The target is a tail assembly chaperone protein from an unclassified Caudoviricetes phage: MIINGKEITAKPIDFNATIELNDLGGDIYSFGTKPLAALRAYLAYCEGVSAEEAGQEIEAHIIGGGGLSDLSTAFMKACDDSAFFKAMITKAKTAEKKQAKNA

The starting design is a 92-residue minibinder: SRRLRRFREAILRELRRFERIIERVADPGSRPSLLRAVRRAEREVERSDSFYAIARIAFNARMEVLDRSPSVLAEAARAERTSDSAAALAFV

Structure prediction before any mutation:
Amino acid sequence: MIINGKEITAKPIDFNATIELNDLGGDIYSFGTKPLAALRAYLAYCEGVSAEEAGQEIEAHIIGGGGLSDLSTAFMKACDDSAFFKAMITKAKTAEKKQAKNA
Amino acid sequence: SRRLRRFREAILRELRRFERIIERVADPGSRPSLLRAVRRAEREVERSDSFYAIARIAFNARMEVLDRSPSVLAEAARAERTSDSAAALAFV
């Protein structure tokens, strides 16, 4: 993907990635409600930069006439390819319900 | 399930807020097409029984609009800072 004139390699989302993304201010499990925070965190993760620096890059990219389609496509593909991520989203509610019943 | 239903409703609220942004700031020439894309996503969300599918449908539809409309992108970025995060709490 190309952001602010720079080609960036999309990274897979695994367990370690979700820890790093959370530290970058992107609760990626909330991408349905806060998609821009998730995209910023994912960009920061892929580059190995701070969330603030990634946000500045997104702003410069948009000011320069760029769009978010490459970033959003890369993010959604990484989510689609992650059996771990999809399992965590779909199974978290079931696990919580079983724990509550056993208490 | 009740949590899935609450999540679906929260996502539908976010999509309806996004329609209001389109109505306010999108170019009149493109507004009908942008609204149709979001409303299609709402119908797909209403029929979906999966947390991931609901989130994915809503994400993709909004990104399609944001890629096509710089004015909606600018307004959506501002609105996201104040948006309700009830759907995120449903996962906790």

The binder's third and fourth helices lie against a largely hydrophobic patch of the target that includes Phe31, Pro35, Leu36, Leu39, Phe75 and Met76. Nearby, the target offers hydrogen bonding partners in its backbone and in the acidic Asp80.

All effects on binding described here come from predicted structures, with no laboratory test behind them. Each round mutates the parent sequence, meaning the best design so far.

## Round 1: Tyr52 to Leu

The binder's Tyr52 touches target Phe31, Cys79, Phe85, Lys86 and Ile89, and hydrogen bonds to Asp80's side chain and backbone. The predicted effect of leucine is to weaken binding, so tyrosine stays. The variant cannot be placed reliably, but leucine lacks both the broad ring and the hydroxyl, and either loss could matter.

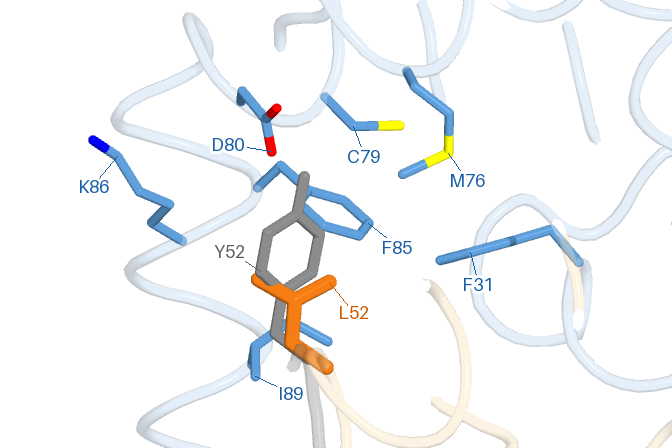
Tyr52 to Leu, with the old side chain gray, the new one orange, and target residues including Asp80 and Phe85 blue. Throughout, dashed lines are the polar contacts of just the one model drawn; only those that persist from model to model count as bonds in the text.

## Round 2: Phe59 to Ala

On binder helix 3, Phe59 nestles among target Phe31, Pro35, Leu39, Ser72, Phe75 and Met76. With alanine, the modelled association is disfavored relative to the parent sequence. No dependable binding geometry emerges, though a lone methyl group would presumably leave this hydrophobic pocket mostly empty.

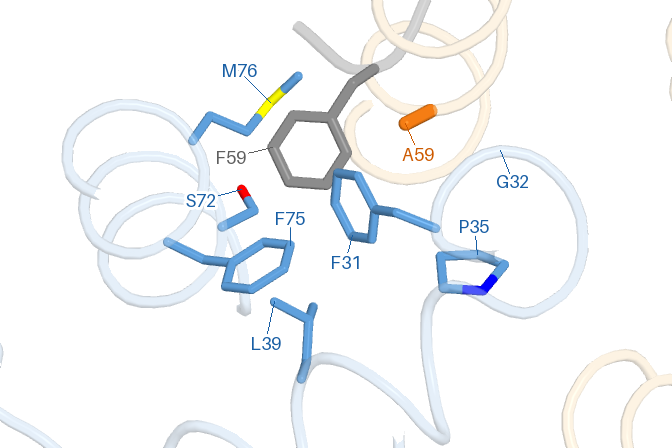
Phe59 to Ala, with target Phe31, Leu39, Phe75 and Met76.

## Round 3: Ala76 to Gln

Ala76, on binder helix 4, only grazes target Leu36. After the mutation to glutamine, predicted affinity is higher, and this becomes the parent sequence.

Gln76 rests against Leu36, probably thanks to its longer reach. The binder also shifts, its Met63 trading target Pro35 for Leu68, so the benefit may not be purely local.

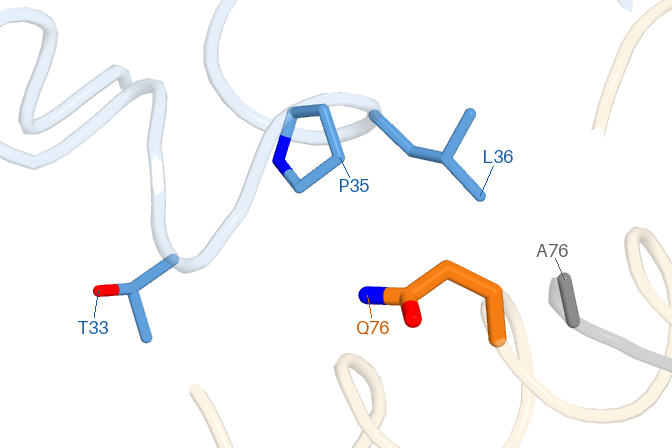
Ala76 to Gln, with target Thr33, Pro35 and Leu36.

## Round 4: Phe59 to Leu

Leucine now replaces the binder's ring in the pocket between target Phe31 and Phe75. This variant is expected to bind less avidly than the parent sequence.

The binder moves, and Leu59 retains target Pro35, Phe75 and Met76 but loses Phe31, Leu39 and Ser72. Together with the alanine result, this suggests that the pocket needs size and shape as well as hydrophobicity.

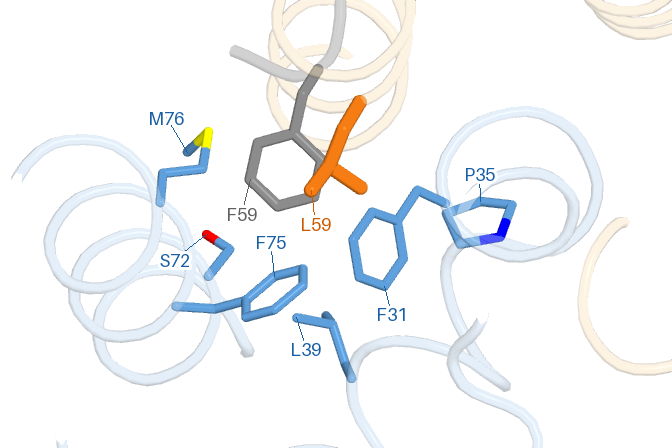
Phe59 to Leu, with target Phe31, Pro35, Phe75 and Met76.

## Round 5: Arg56 to Tyr

The binder's Arg56 lies against target Met76 and forms a salt bridge with Asp80. The prediction flags tyrosine as probably far looser than the parent sequence. Its contacts are uncertain, but a neutral ring cannot keep the charge pair and may fit poorly where a flexible chain lay.

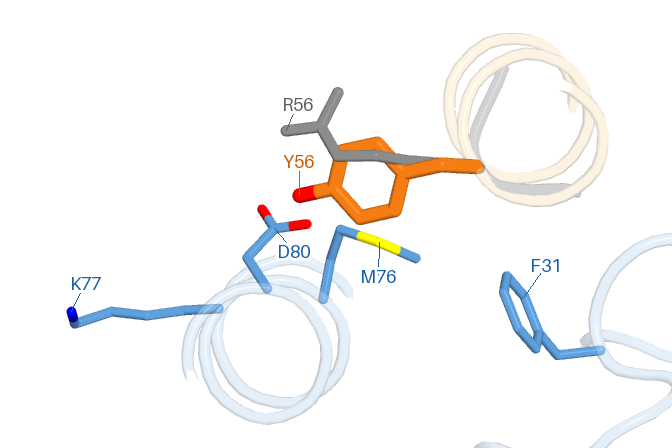
Arg56 to Tyr overlaid on the parent's pose, with target Met76, Lys77 and Asp80.

## Round 6: Tyr52 to Asp

Aspartate replaces the binder tyrosine that touches target Phe85 and Ile89 and bonds to Asp80. What this does to computed binding is weaken it greatly. There is no trustworthy placement to inspect. Aspartate, like leucine, gives up the ring, and it plausibly adds repulsion from the target's Asp80.

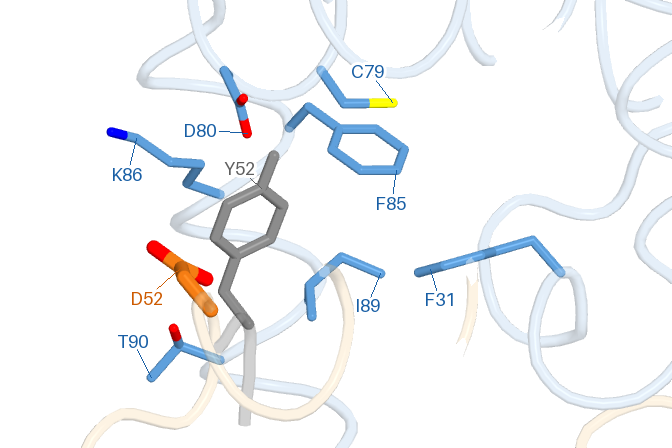
Tyr52 to Asp, with target Asp80, Phe85 and Ile89.

## Round 7: Arg3 to Leu, Met63 to Phe, Glu80 to Trp

The binder's Arg3 brushes target Thr94, and its Met63 touches target Leu39, Leu68 and Ser72. Its Glu80 lies against target Lys34 and Leu36, hydrogen bonding to the backbone of Leu36 and Ala37. For the triple mutant, predicted association is less favorable than for the parent sequence.

In a shifted complex, Leu3 has no lasting contact and Phe63 adds target Pro35 and Leu36. Trp80 touches target Leu36 and Ile58 but loses the backbone bonds. That loss may outweigh the added packing, although no mutation is isolated here.

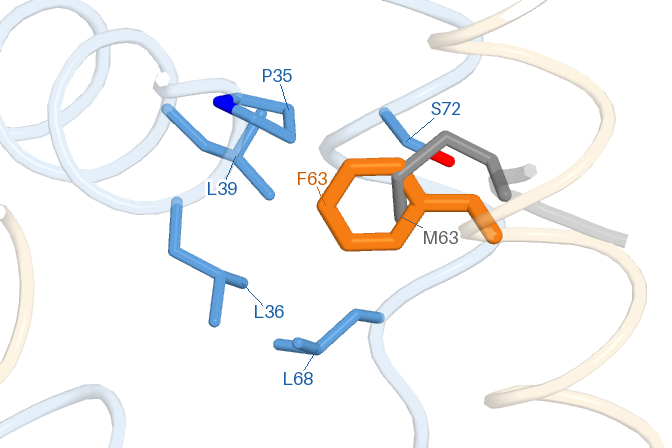
Met63 to Phe, with target Pro35, Leu36, Leu39 and Leu68.

## Round 8: Leu89 to Tyr

Leu89, late in binder helix 4, has no consistent partner on the target. With tyrosine, computed affinity is about the same, so leucine stays. The binder repositions and Tyr89's backbone hydrogen bonds to target Asp27, an interaction that does not use the new ring.

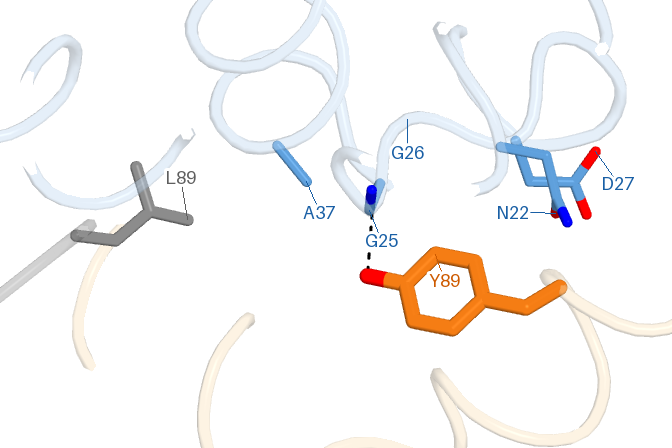
Leu89 to Tyr, with the old binder overlaid on the new pose near target Asn22, Asp27 and Ala37.

## Round 9: Arg56 to His

Histidine replaces the binder arginine that spans target Met76 and Asp80. By prediction, this variant should bind less avidly than the parent sequence.

His56 keeps Met76 but loses the salt bridge, and binder Tyr52 slips off target Cys79. Histidine is mostly neutral, so both substitutions at position 56 point to the value of a long, positive side chain.

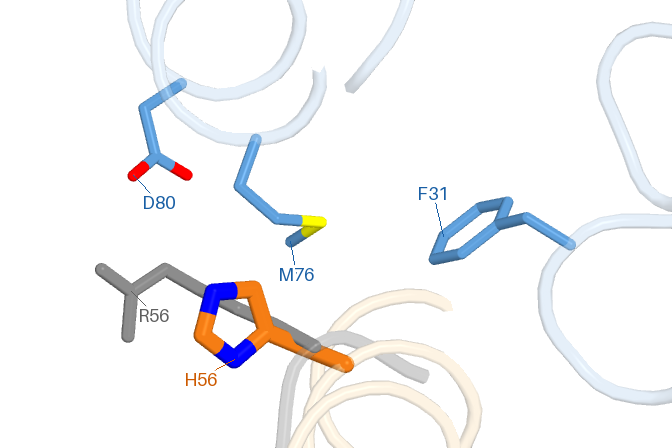
Arg56 to His, with target Phe31, Met76 and Asp80.

## Round 10: Arg6 to Glu

Arg6, on binder helix 1, sits near another positive charge, target Lys97. Glutamate is modelled as probably indistinguishable from the parent sequence and is not kept. Glu6 finds no stable partner, and the original repulsion was perhaps too weak to matter.

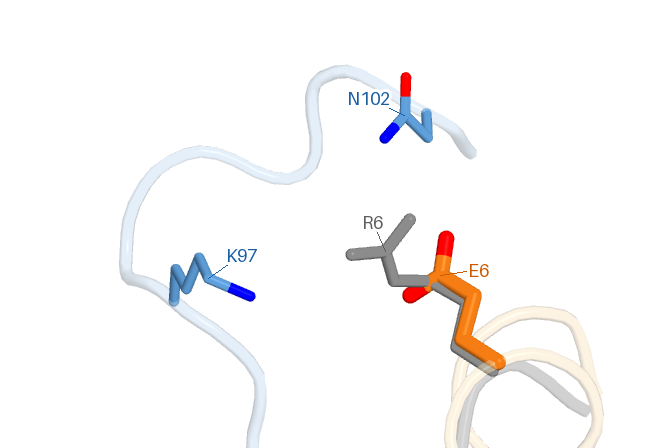
Arg6 to Glu, with target Lys97 and Asn102.

## Round 11: Arg3 to Leu, Glu14 to Ser, Phe51 to Met

On binder helix 1, Arg3 skims target Thr94 and Glu14 touches target Thr33. On helix 3, Phe51 leans on target Thr90 and Lys93. Together, the mutations strengthen predicted binding greatly, and all three enter the parent sequence.

Ser14 still touches Thr33, while Leu3 and Met51 make no persistent contact. Elsewhere, binder Ala58, Arg62 and Met63 gain target Gly32, Thr33 and Pro35, respectively. Closer seating against this stretch may explain the gain, but the mutated residues' own contacts do not, and none can take sole credit.

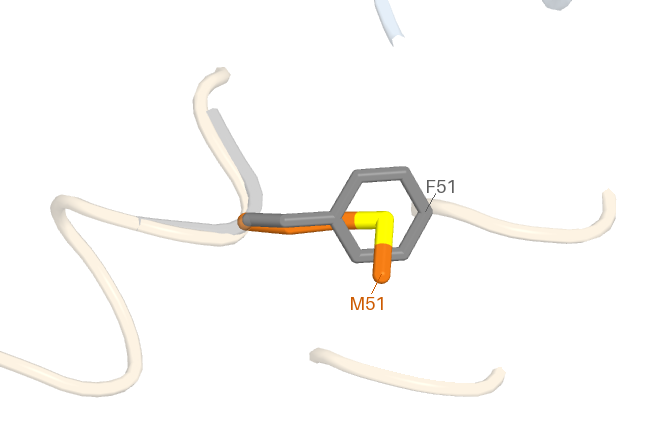
Phe51 to Met, with the old binder overlaid on the new pose and no target residue near enough to draw.

## Round 12: Met63 to Val

The binder's Met63 now reaches target Pro35, Leu39, Leu68 and Ser72. With valine, modelled association is on par with the parent sequence, which stays unchanged.

Val63 keeps only Ser72. The binder shifts, and its Asp67 exchanges target Ser69 for Gly67 and Leu68. Either this compensates, or methionine's packing contributes less than it appears to.

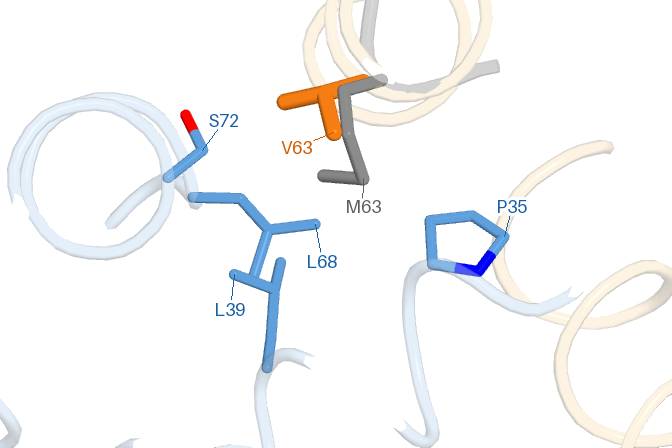
Met63 to Val, with target Pro35, Leu39, Leu68 and Ser72.

## Round 13: Arg62 to Gln

The binder's Arg62 hydrogen bonds to the backbone of target Gly32 and touches Thr33 and Pro35. After the change to glutamine, predicted affinity is higher, and the mutation is carried forward.

Gln62 keeps the Gly32 bond and Pro35 but loses Thr33, while binder Met63 loses Pro35. These contacts do not explain the improvement. Possibly a shorter, neutral donor is easier to accommodate near target Lys34.

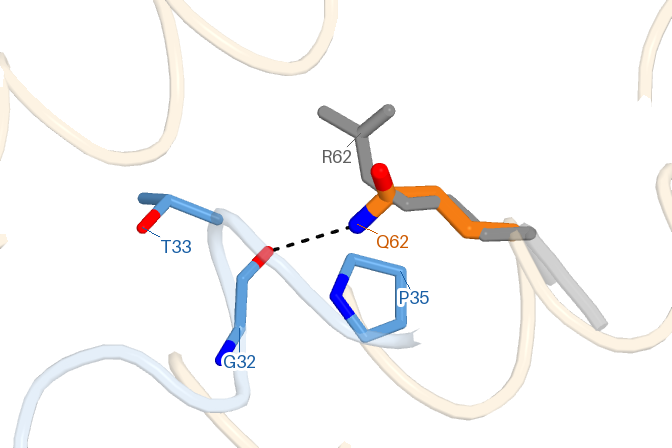
Arg62 to Gln, with target Gly32, Thr33 and Pro35.

## Round 14: Gln62 to Val

Valine replaces the binder's new glutamine, which bonds to target Gly32 and touches Pro35. The variant is expected to hold the target less avidly than the parent sequence. Val62 still meets Pro35, but it cannot donate the hydrogen bond that arginine and glutamine both make, which is the likely cost.

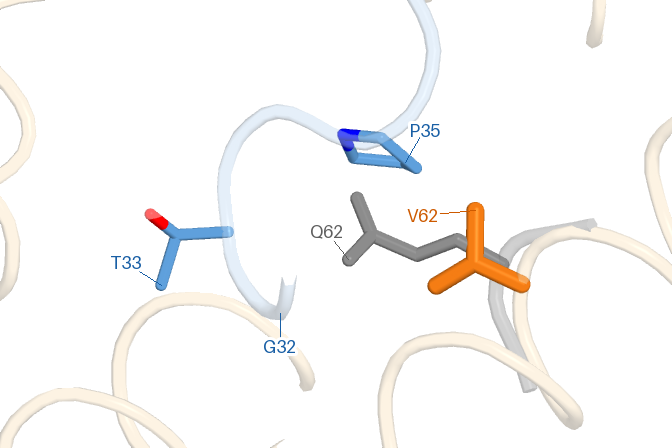
Gln62 to Val, with target Gly32, Thr33 and Pro35.

## Round 15: Asn60 to Arg, Glu80 to Pro, Phe91 to Ala

Binder Asn60 touches target Met76, binder Glu80 hydrogen bonds with target Lys34, Leu36 and Ala37, and binder Phe91 rests on target Tyr29. The prediction marks this combination as probably far looser than the parent sequence.

Arg60 keeps Met76, but Pro80 and Ala91 lose their hold on the target. Proline may also distort helix 4, making it a plausible cause, though the three effects cannot be separated.

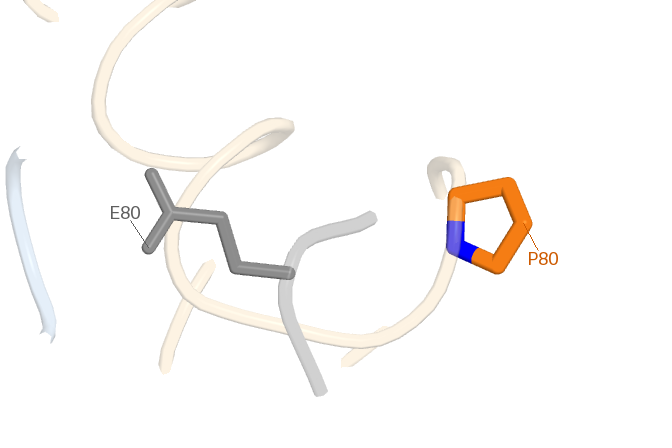
Glu80 to Pro, with the old binder overlaid on the new pose and no target residue within drawing range.

## Round 16: Phe59 to Gln

A polar amide replaces the binder's ring in the target pocket lined by Phe31, Leu39 and Phe75. The computed effect is to weaken binding sharply.

Gln59 keeps target Phe31, Pro35 and Met76 and bonds to Gly32's backbone, but loses Leu39, Ser72 and Phe75. Binder Ser14 and Tyr52 also gain bonds to the target backbone. Extra hydrogen bonds apparently cannot make up for an underfilled hydrophobic pocket.

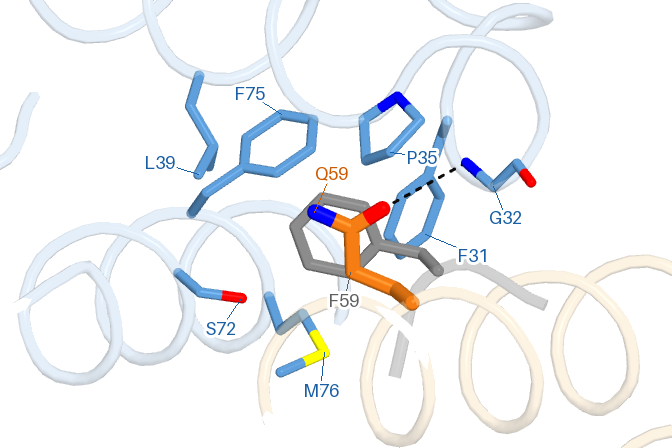
Phe59 to Gln, with target Phe31, Gly32, Leu39 and Phe75.

## Round 17: Asp49 to Ser, Tyr52 to Phe, Glu80 to Gln

Asp49, in a binder loop, just reaches target Glu96. Binder Tyr52 bonds to target Asp80, and binder Glu80 to target Lys34, Leu36 and Ala37. With all three mutations, predicted association is strongly disfavored relative to the parent sequence.

Ser49 has no regular partner. Phe52 retains target Phe31, Cys79 and Ile89, and Gln80 retains only target Leu36. Both lose their hydrogen bonds, which probably explains why such conservative changes cost so much, although each one's share is unknown.

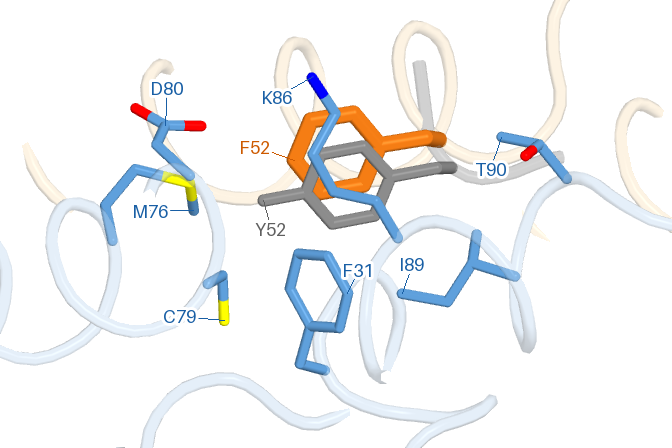
Tyr52 to Phe, with target Phe31, Cys79, Asp80 and Ile89.

## What this target wants

The best design overall is: SRLLRRFREAILRSLRRFERIIERVADPGSRPSLLRAVRRAEREVERSDSMYAIARIAFNAQMEVLDRSPSVLAEQARAERTSDSAAALAFV

It carries Arg3 to Leu, Glu14 to Ser, Phe51 to Met, Arg62 to Gln and Ala76 to Gln. Its interface is confidently modelled, and it is predicted to bind far better than the start.

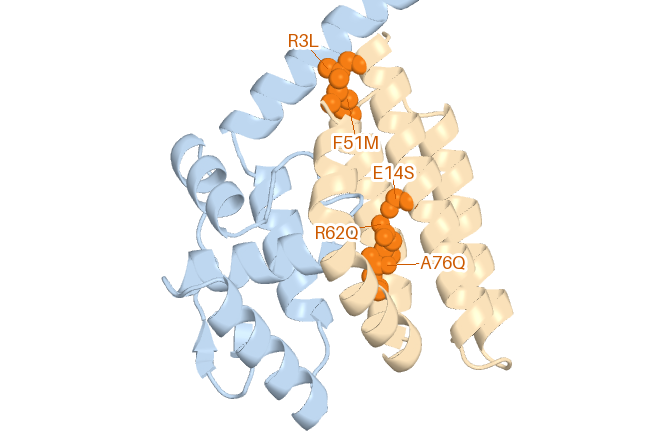
The final complex, with the target pale blue, the binder pale orange and the mutated side chains as orange spheres.

On binder helix 3, the predictions favor a pocket-filling phenylalanine at 59, a tyrosine at 52 that both packs and hydrogen bonds, and an arginine at 56 to pair with target Asp80. Position 62 suits a donor for target Gly32's backbone, with glutamine preferred over arginine.

On helix 4, they favor glutamine over alanine at 76, against target Leu36. Glutamate at 80 seems to suit the backbone at the start of the target's Leu36 helix, though it changes only alongside other mutations. Binder Leu3, Ser14 and Met51 are likewise supported only as a group, while positions 6, 63 and 89 each tolerate a substitution.

The predictions argue against shrinking the binder's Phe59 or making it polar, putting leucine or an acid at 52, removing the charge at 56, and giving up hydrogen bonds to the target's backbone.